Side-chain changes in an antibody Fv modelled against a bS18 acetyltransferase

Target, [ribosomal protein bS18]-alanine N-acetyltransferase from Vagococcus penaei: MRLAVDLFDLSQSAFLASGSPWTESQFTESFANHQLFYILFYDEQSVVQGYICCQWVLDEAELLLIAVHPELRGQSIASRLIQQAREYLMKQKVIQFYLEVRASNQSAQMVYLKNQFQIVGERKNYYHQPKETAIIMATKLQEE

Starting antibody Fv: VH: DVQLQESGPGLVKPSQSLSLTCTVTGYPITYKGYWNWIRQFPGNELEWMGYIDYDGDIDYNPSLKSRISITRDTSKNQFFLQLNPVTTEDTATYYCARSYFAGLTVKYWGQGTLVTVSA VL: DIKMTQSPSLMSASPGEKVTMTCSASSSVIVVYWYQQKPRSSPKPWIYLTSNLASGVPARFSGSGSGTSYSLTISSMEAEDAATYYCQQGTDNLVTFGAGTKLEIK

Computed backbone of the complex, before any changes:
Amino acid sequence: MRLAVDLFDLSQSAFLASGSPWTESQFTESFANHQLFYILFYDEQSVVQGYICCQWVLDEAELLLIAVHPELRGQSIASRLIQQAREYLMKQKVIQFYLEVRASNQSAQMVYLKNQFQIVGERKNYYHQPKETAIIMATKLQEE
Amino acid sequence: DVQLQESGPGLVKPSQSLSLTCTVTGYPITYKGYWNWIRQFPGNELEWMGYIDYDGDIDYNPSLKSRISITRDTSKNQFFLQLNPVTTEDTATYYCARSYFAGLTVKYWGQGTLVTVSA
Amino acid sequence: DIKMTQSPSLMSASPGEKVTMTCSASSSVIVVYWYQQKPRSSPKPWIYLTSNLASGVPARFSGSGSGTSYSLTISSMEAEDAATYYCQQGTDNLVTFGAGTKLEIK
């Protein structure tokens, strides 16, 4: 599937040290999962340059992946994607929006803090290669 | 809509094993979630006992670690509590419950089932 | 293990009174959660993440605090608010509940 290839290639670029967290086939499978949704950012040539993938279950949601092409960093694209996901989830009456992030990934944590997420917990030894604590962050979604 | 229902014997003798089943409907236990056992003593104190998560990983309250086992059967969408051996101090109402992450709000609760431990 | 101490264990309030109950942690926690429980019912989530009201919770409820000291406040007591309230923390995946504050209507 062409979109899955595009997201995989973008993710290979966006996640330099580890490469894409999902394989191309995992992106393909995600499109059939009714609990997941994507918001995509396209450039003027209709090339995907950013995405957010979220899981929505009951009245809770989780940001699973977010990526922005490295050459487009500093343009608030990640914040725009997060805000669009918040708006979609609020329409669905979702009340809590969560994520997990490596404790060492301070740049991502700063983006999330600027987008109203706060640290609410930790999961020791959650990540592997290398082993590392996950920081759990959450934001309340407003009923309006 | 997710529902949780506890089942098992309401009376257990001291030194024997307490075994309870939580049946989950409306949501697969292999999807994101932490499947907890929590009990409430006759004096109304709540104690978190442990969980089994969506991947099958477990964690237990250290106070119970030598006596507790939590398992699951994903084909029946059930998870189980075993506490062995029991004493009269284990008399309580037992709840199964779901939280989205470990340590966060325990959002969905069963009705609870009273287990009395007496001779 | 972090011990959660709730105070008072029992209190009464007349309709319209402001109610405040406290939850103290034996060492610093990140956030607390509050539950309301009425007789013969399971606990219900009431306040998330220290200050976020659960769906359907009246606006007269609020939560606040940080570190080791947290509180639940009802700005104007109503008869339906009579219940037992529990606080909870979950630092390092270990869940600990307070012993509860029973709130009665006068």

The site is mostly strand, with adjoining loops. It includes a hydrophobic pair (V57, L58), acidic residues (D59, E60, E62, E100), a largely nonpolar patch (Y98, I119, V120, I136) and the charged stretch E122, R123, K124. Heavy- and light-chain residues carry the prefixes H: and L:, target residues have none, and numbering is sequential along each chain rather than by an antibody scheme.

All structures and outcomes here are computed predictions, and none comes from an assay. Each trial is compared with the parent, the best design up to that point.

Trial 1. H:T105->G in CDR-H3 is combined with L:N93->D in CDR-L3. The threonine has no stable target contact, and the asparagine only grazes E122 and R123. The variant is superior by the score and becomes the parent. Neither new residue makes a stable contact in this model. Elsewhere, H:Y27 gains packing on L58, while L:D92 loses both an unfavorable approach to E122 and a salt bridge with K124. The benefit may be indirect, and it cannot be assigned to either change alone.

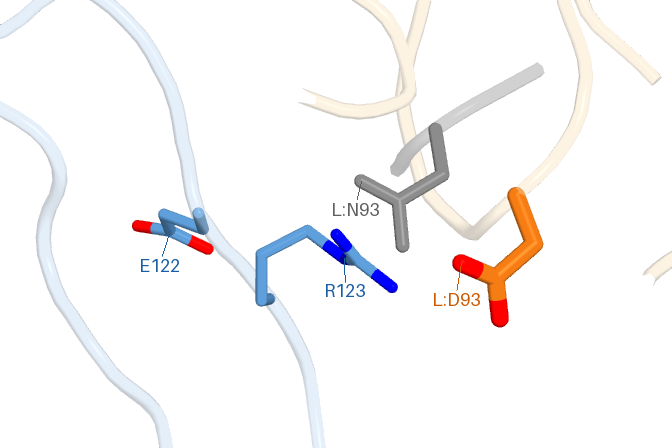
L:N93->D beside target E122 and R123, with the old side chain in gray, the new one in orange and target residues in blue. Here and below, any dashes link polar atoms that lie close in one sampled model; some don't hold up in repeat predictions, and the text doesn't count them.

Trial 2. H:V106->F enlarges a CDR-H3 residue that has no lasting contact with the target. By the score the result is superior, and the change is carried forward. The phenylalanine also stays clear of the target, so the contacts do not explain the gain. Better support of the loop from within the antibody is one possibility.

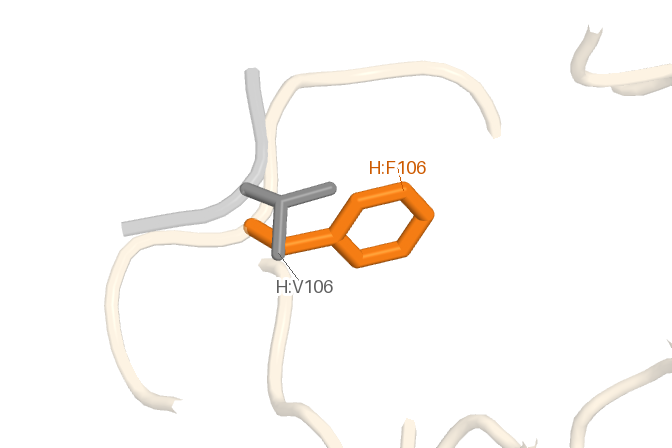
H:V106->F, with no target residue near enough to be drawn.

Trial 3. H:L104->F replaces a CDR-H3 leucine that packs against Y98. This design is superior by the score and becomes the new parent. The phenylalanine keeps the Y98 contact and also reaches V120 and I136. Its broad ring probably covers more of this nonpolar patch than leucine can.

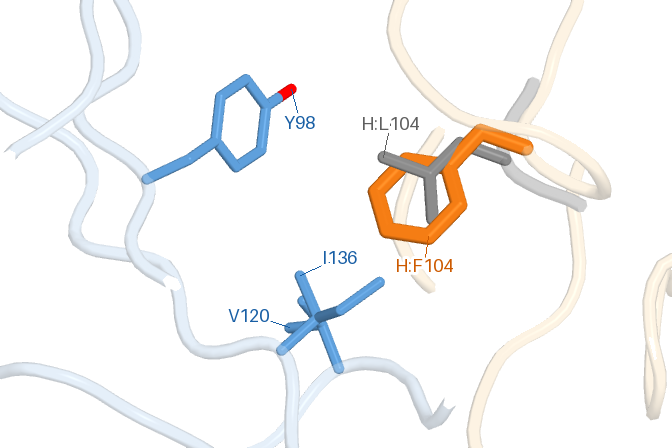
H:L104->F with target Y98, V120 and I136.

Trial 4. L:Y48->N alters a framework tyrosine that lies against Q96 and hydrogen-bonds to it. The variant is about level by the score, and the parent stays. The shorter asparagine gives up Q96 and only brushes E144. The Q96 contact therefore seems to add little to predicted binding.

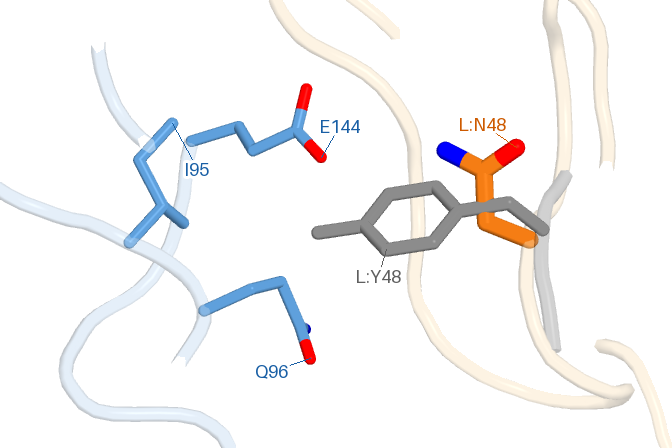
L:Y48->N with target I95, Q96 and E144.

Trial 5. H:R98->I and H:Y108->E are made together, at either end of CDR-H3. The arginine forms a salt bridge with E60, and the tyrosine rests on L58. The pair is inferior by the score and is dropped. The isoleucine has no stable contact, the glutamate hardly reaches L58, and the pose shifts. H:V2 and H:Y27 both lose L58, with H:Y27 now contacting Q35 and Q55, while H:Y31 moves from Q35 to N33. Removing a positive charge and adding a negative one near D59 and E60 plausibly hurts, as does uncovering L58, but the two changes are not separated.

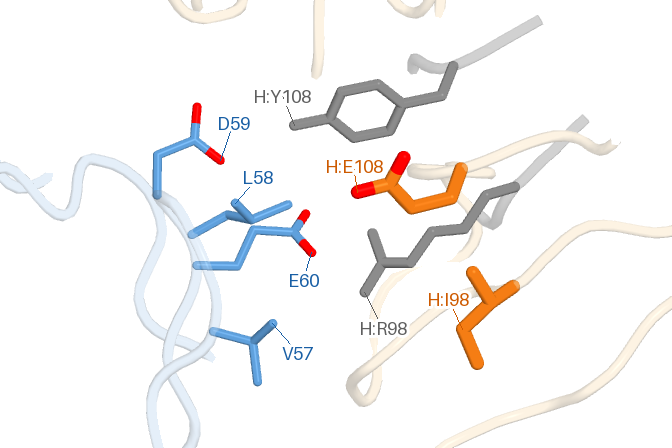
H:R98->I and H:Y108->E with target V57, L58, D59 and E60.

Trial 6. H:Y108->F removes only the hydroxyl from the tyrosine on L58. The score is essentially unchanged, so the tyrosine is retained. The phenylalanine packs on L58 in its place, and elsewhere L:N52 gains a hydrogen bond to K140. The ring appears sufficient for this contact.

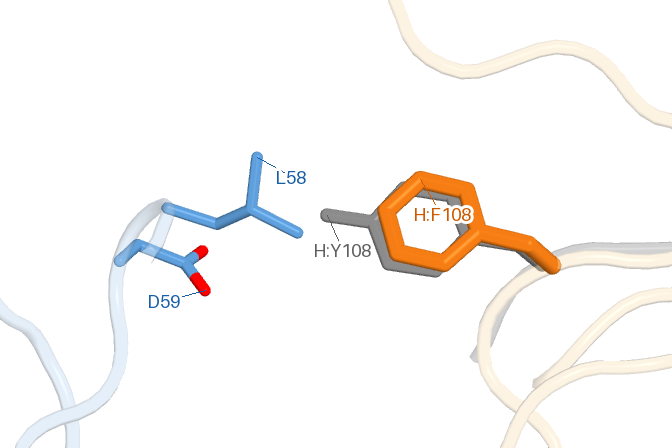
H:Y108->F with target L58 and D59.

Trial 7. L:L53->F changes a CDR-L2 leucine that is in marginal contact with E144. Variant and parent are comparable by the score, and the parent stands. The phenylalanine is just as marginal, which suggests that extra bulk finds nothing to pack against at this edge of the interface.

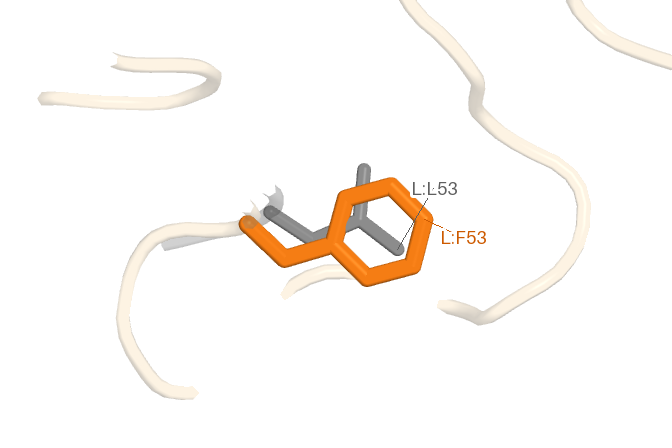
L:L53->F, with no target residue within drawing range.

Trial 8. H:Y31->L replaces a CDR-H1 tyrosine that packs against Q35. By the score the two designs are equivalent, and the change is not adopted. Leucine maintains the Q35 contact, so an aromatic ring does not seem necessary here.

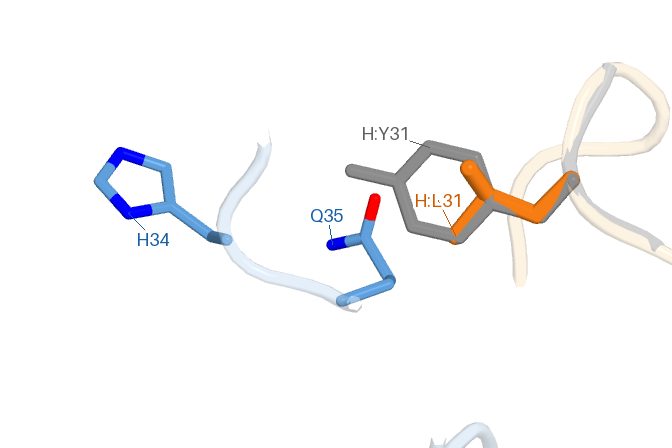
H:Y31->L with the target's H34 and Q35.

Trial 9. H:Y27->D changes the CDR-H1 tyrosine that covers V57 and L58. The variant is far inferior by the score and is discarded. The aspartate scarcely touches either residue, and H:Y100 loses its packing on E60 and E62 and its hydrogen bond to E62. New contacts from H:K32 to E100, H:Y34 to R123 and H:F101 to V57 do not compensate. A short, charged side chain is probably a poor cover for the hydrophobic pair, particularly so close to the target's own acids.

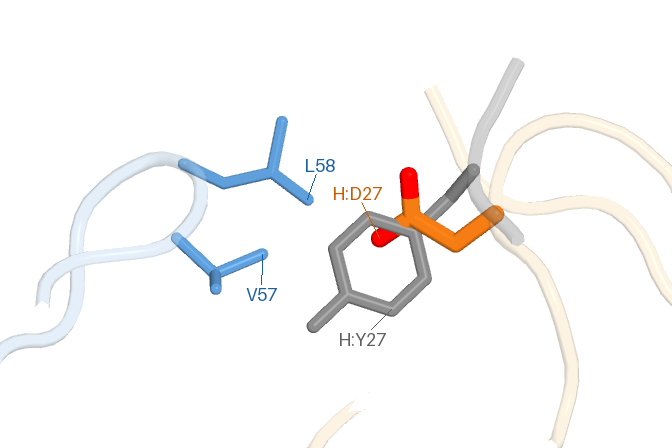
H:Y27->D with target V57 and L58.

Trial 10. H:Y34->F removes the CDR-H1 hydroxyl that hydrogen-bonds to R123. The result is on a par with the parent by the score and is not carried forward. The phenylalanine cannot form that bond and only skims R123. The bond may be worth little because water can satisfy the arginine equally well.

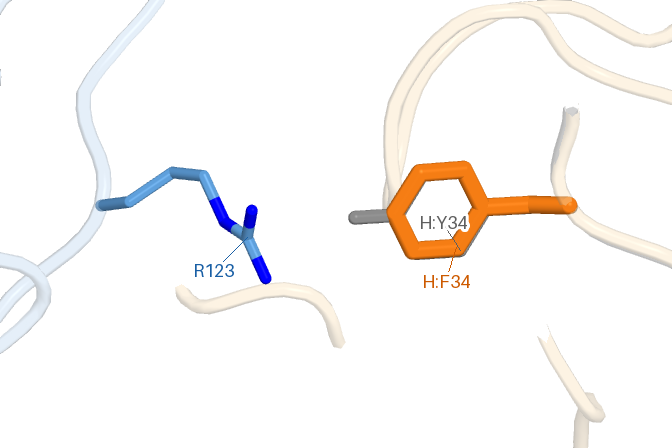
H:Y34->F with target R123.

Trial 11. H:Y27->F is paired with H:K107->H. The tyrosine packs on V57 and L58, and the CDR-H3 lysine forms a salt bridge with D59. This combination is inferior by the score, leaving the parent in place. The phenylalanine preserves both hydrophobic contacts, whereas the histidine leaves D59 to pack against E60 and hydrogen-bond to it. H:R98 gains a contact with L58, and L:S55 loses its packing on E144. Trading a salt bridge for a mostly neutral side chain is a plausible cause, although a role for the H:Y27 hydroxyl cannot be excluded.

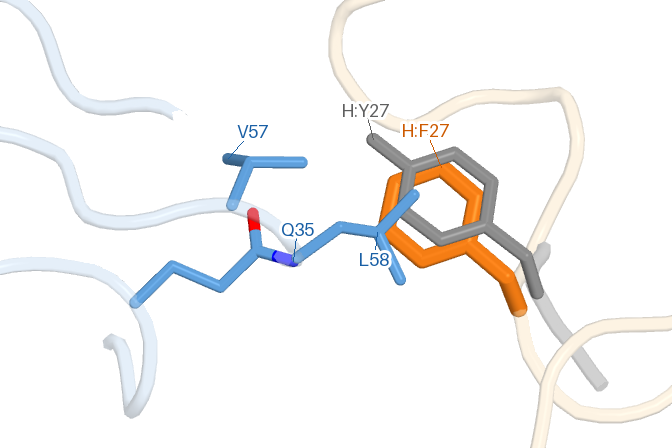
H:Y27->F with target Q35, V57 and L58.

Trial 12. H:F101->G and H:G105->D are introduced together in CDR-H3. The phenylalanine sits against E62, Y98, E100 and I136, while the glycine has no stable contact. By the score this variant is far inferior, and it is set aside. Both new residues merely graze Y98, and the pose shifts. H:F104 loses Y98 and V120, and H:Y100 loses its hydrogen bond to E62. H:Y100, H:A102 and H:K107 find new partners in A61, I136 and E60, respectively. Loss of the central ring is the likeliest explanation, but the aspartate may also disturb the loop, and neither change is tested alone.

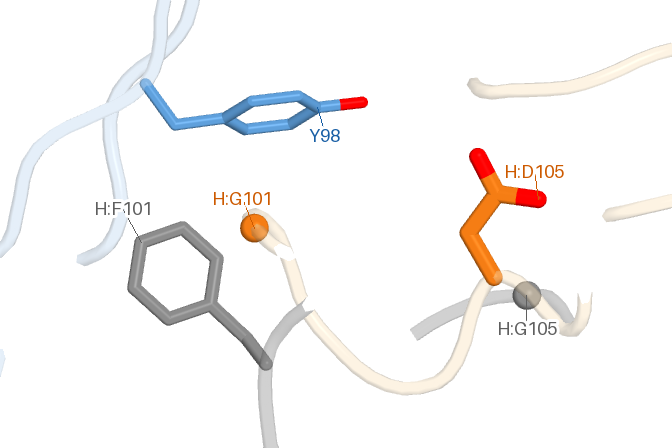
H:F101->G and H:G105->D with target Y98, the old binder laid onto the new pose.

Trial 13. L:D92->Q neutralizes a CDR-L3 aspartate that, in the current parent's model, packs against K124 and again forms a salt bridge with it. The designs are roughly tied by the score, so the aspartate remains. Glutamine keeps the packing without the charge pair. This salt bridge, which comes and goes between models, appears dispensable.

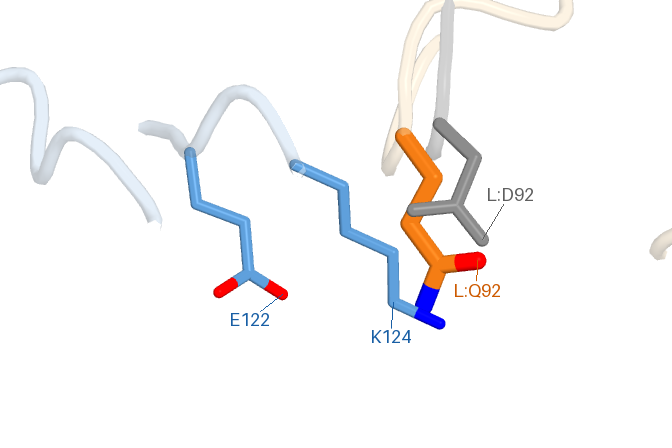
L:D92->Q with target E122 and K124.

Trial 14. H:Y27->R places a long, positive side chain where the tyrosine covers V57 and L58. The variant is inferior by the score and is not kept. Arginine still packs on L58 but loses V57. Its aliphatic stem probably replaces part of the ring's surface, which would fit a smaller penalty than with aspartate.

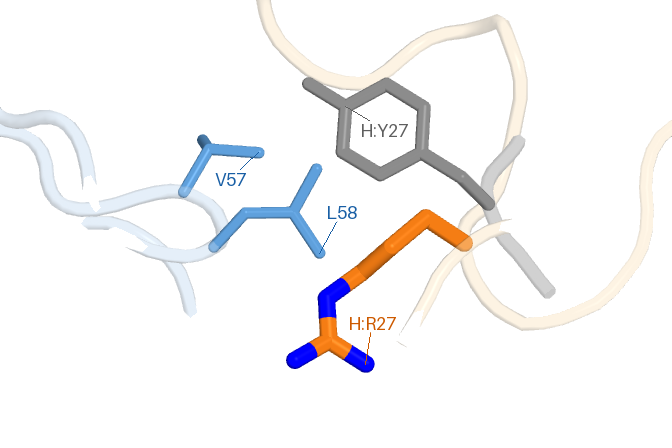
H:Y27->R with target V57 and L58.

The best design overall is the product of trial 3, carrying H:L104->F, H:T105->G, H:V106->F and L:N93->D. It is far superior to the start by the score, and its interface is predicted with confidence. In its model L:D93 forms a salt bridge with R123, a contact not seen in trial 1.

Final sequence: VH: DVQLQESGPGLVKPSQSLSLTCTVTGYPITYKGYWNWIRQFPGNELEWMGYIDYDGDIDYNPSLKSRISITRDTSKNQFFLQLNPVTTEDTATYYCARSYFAGFGFKYWGQGTLVTVSA VL: DIKMTQSPSLMSASPGEKVTMTCSASSSVIVVYWYQQKPRSSPKPWIYLTSNLASGVPARFSGSGSGTSYSLTISSMEAEDAATYYCQQGTDDLVTFGAGTKLEIK

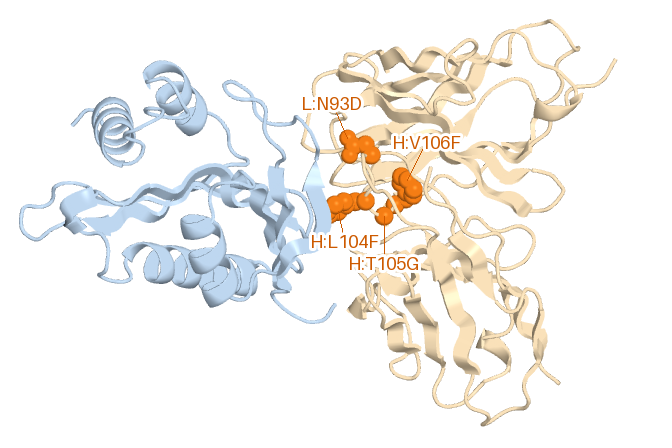
The whole final complex, with the target in pale blue, the binder in pale orange and the side chains that differ from the start as orange spheres.

The predictions favor aromatic cover for two nonpolar areas of this target. The patch around Y98, V120 and I136 suits phenylalanine over leucine at H:104, alongside H:F101, with H:Y100 reaching E60 and E62. The V57 and L58 pair suits tyrosine at H:27 and either tyrosine or phenylalanine at H:108. The acids D59, E60 and E62 are met by H:K107, H:R98 and H:K32, although the first two are tested only in paired changes and the third not at all. Phenylalanine at H:106 is also favored, as is the combination of H:G105 and L:D93, for reasons the contacts leave open.

H:31, H:34, L:48, L:53 and L:92 each tolerate the substitution tried, and the polar contacts to Q96 and K124, and from H:Y34 to R123, seem individually expendable. The predictions argue against either charge at H:27, against stripping the ring from H:101 while adding an acid at H:105, and against combinations that remove positive charge opposite D59 and E60.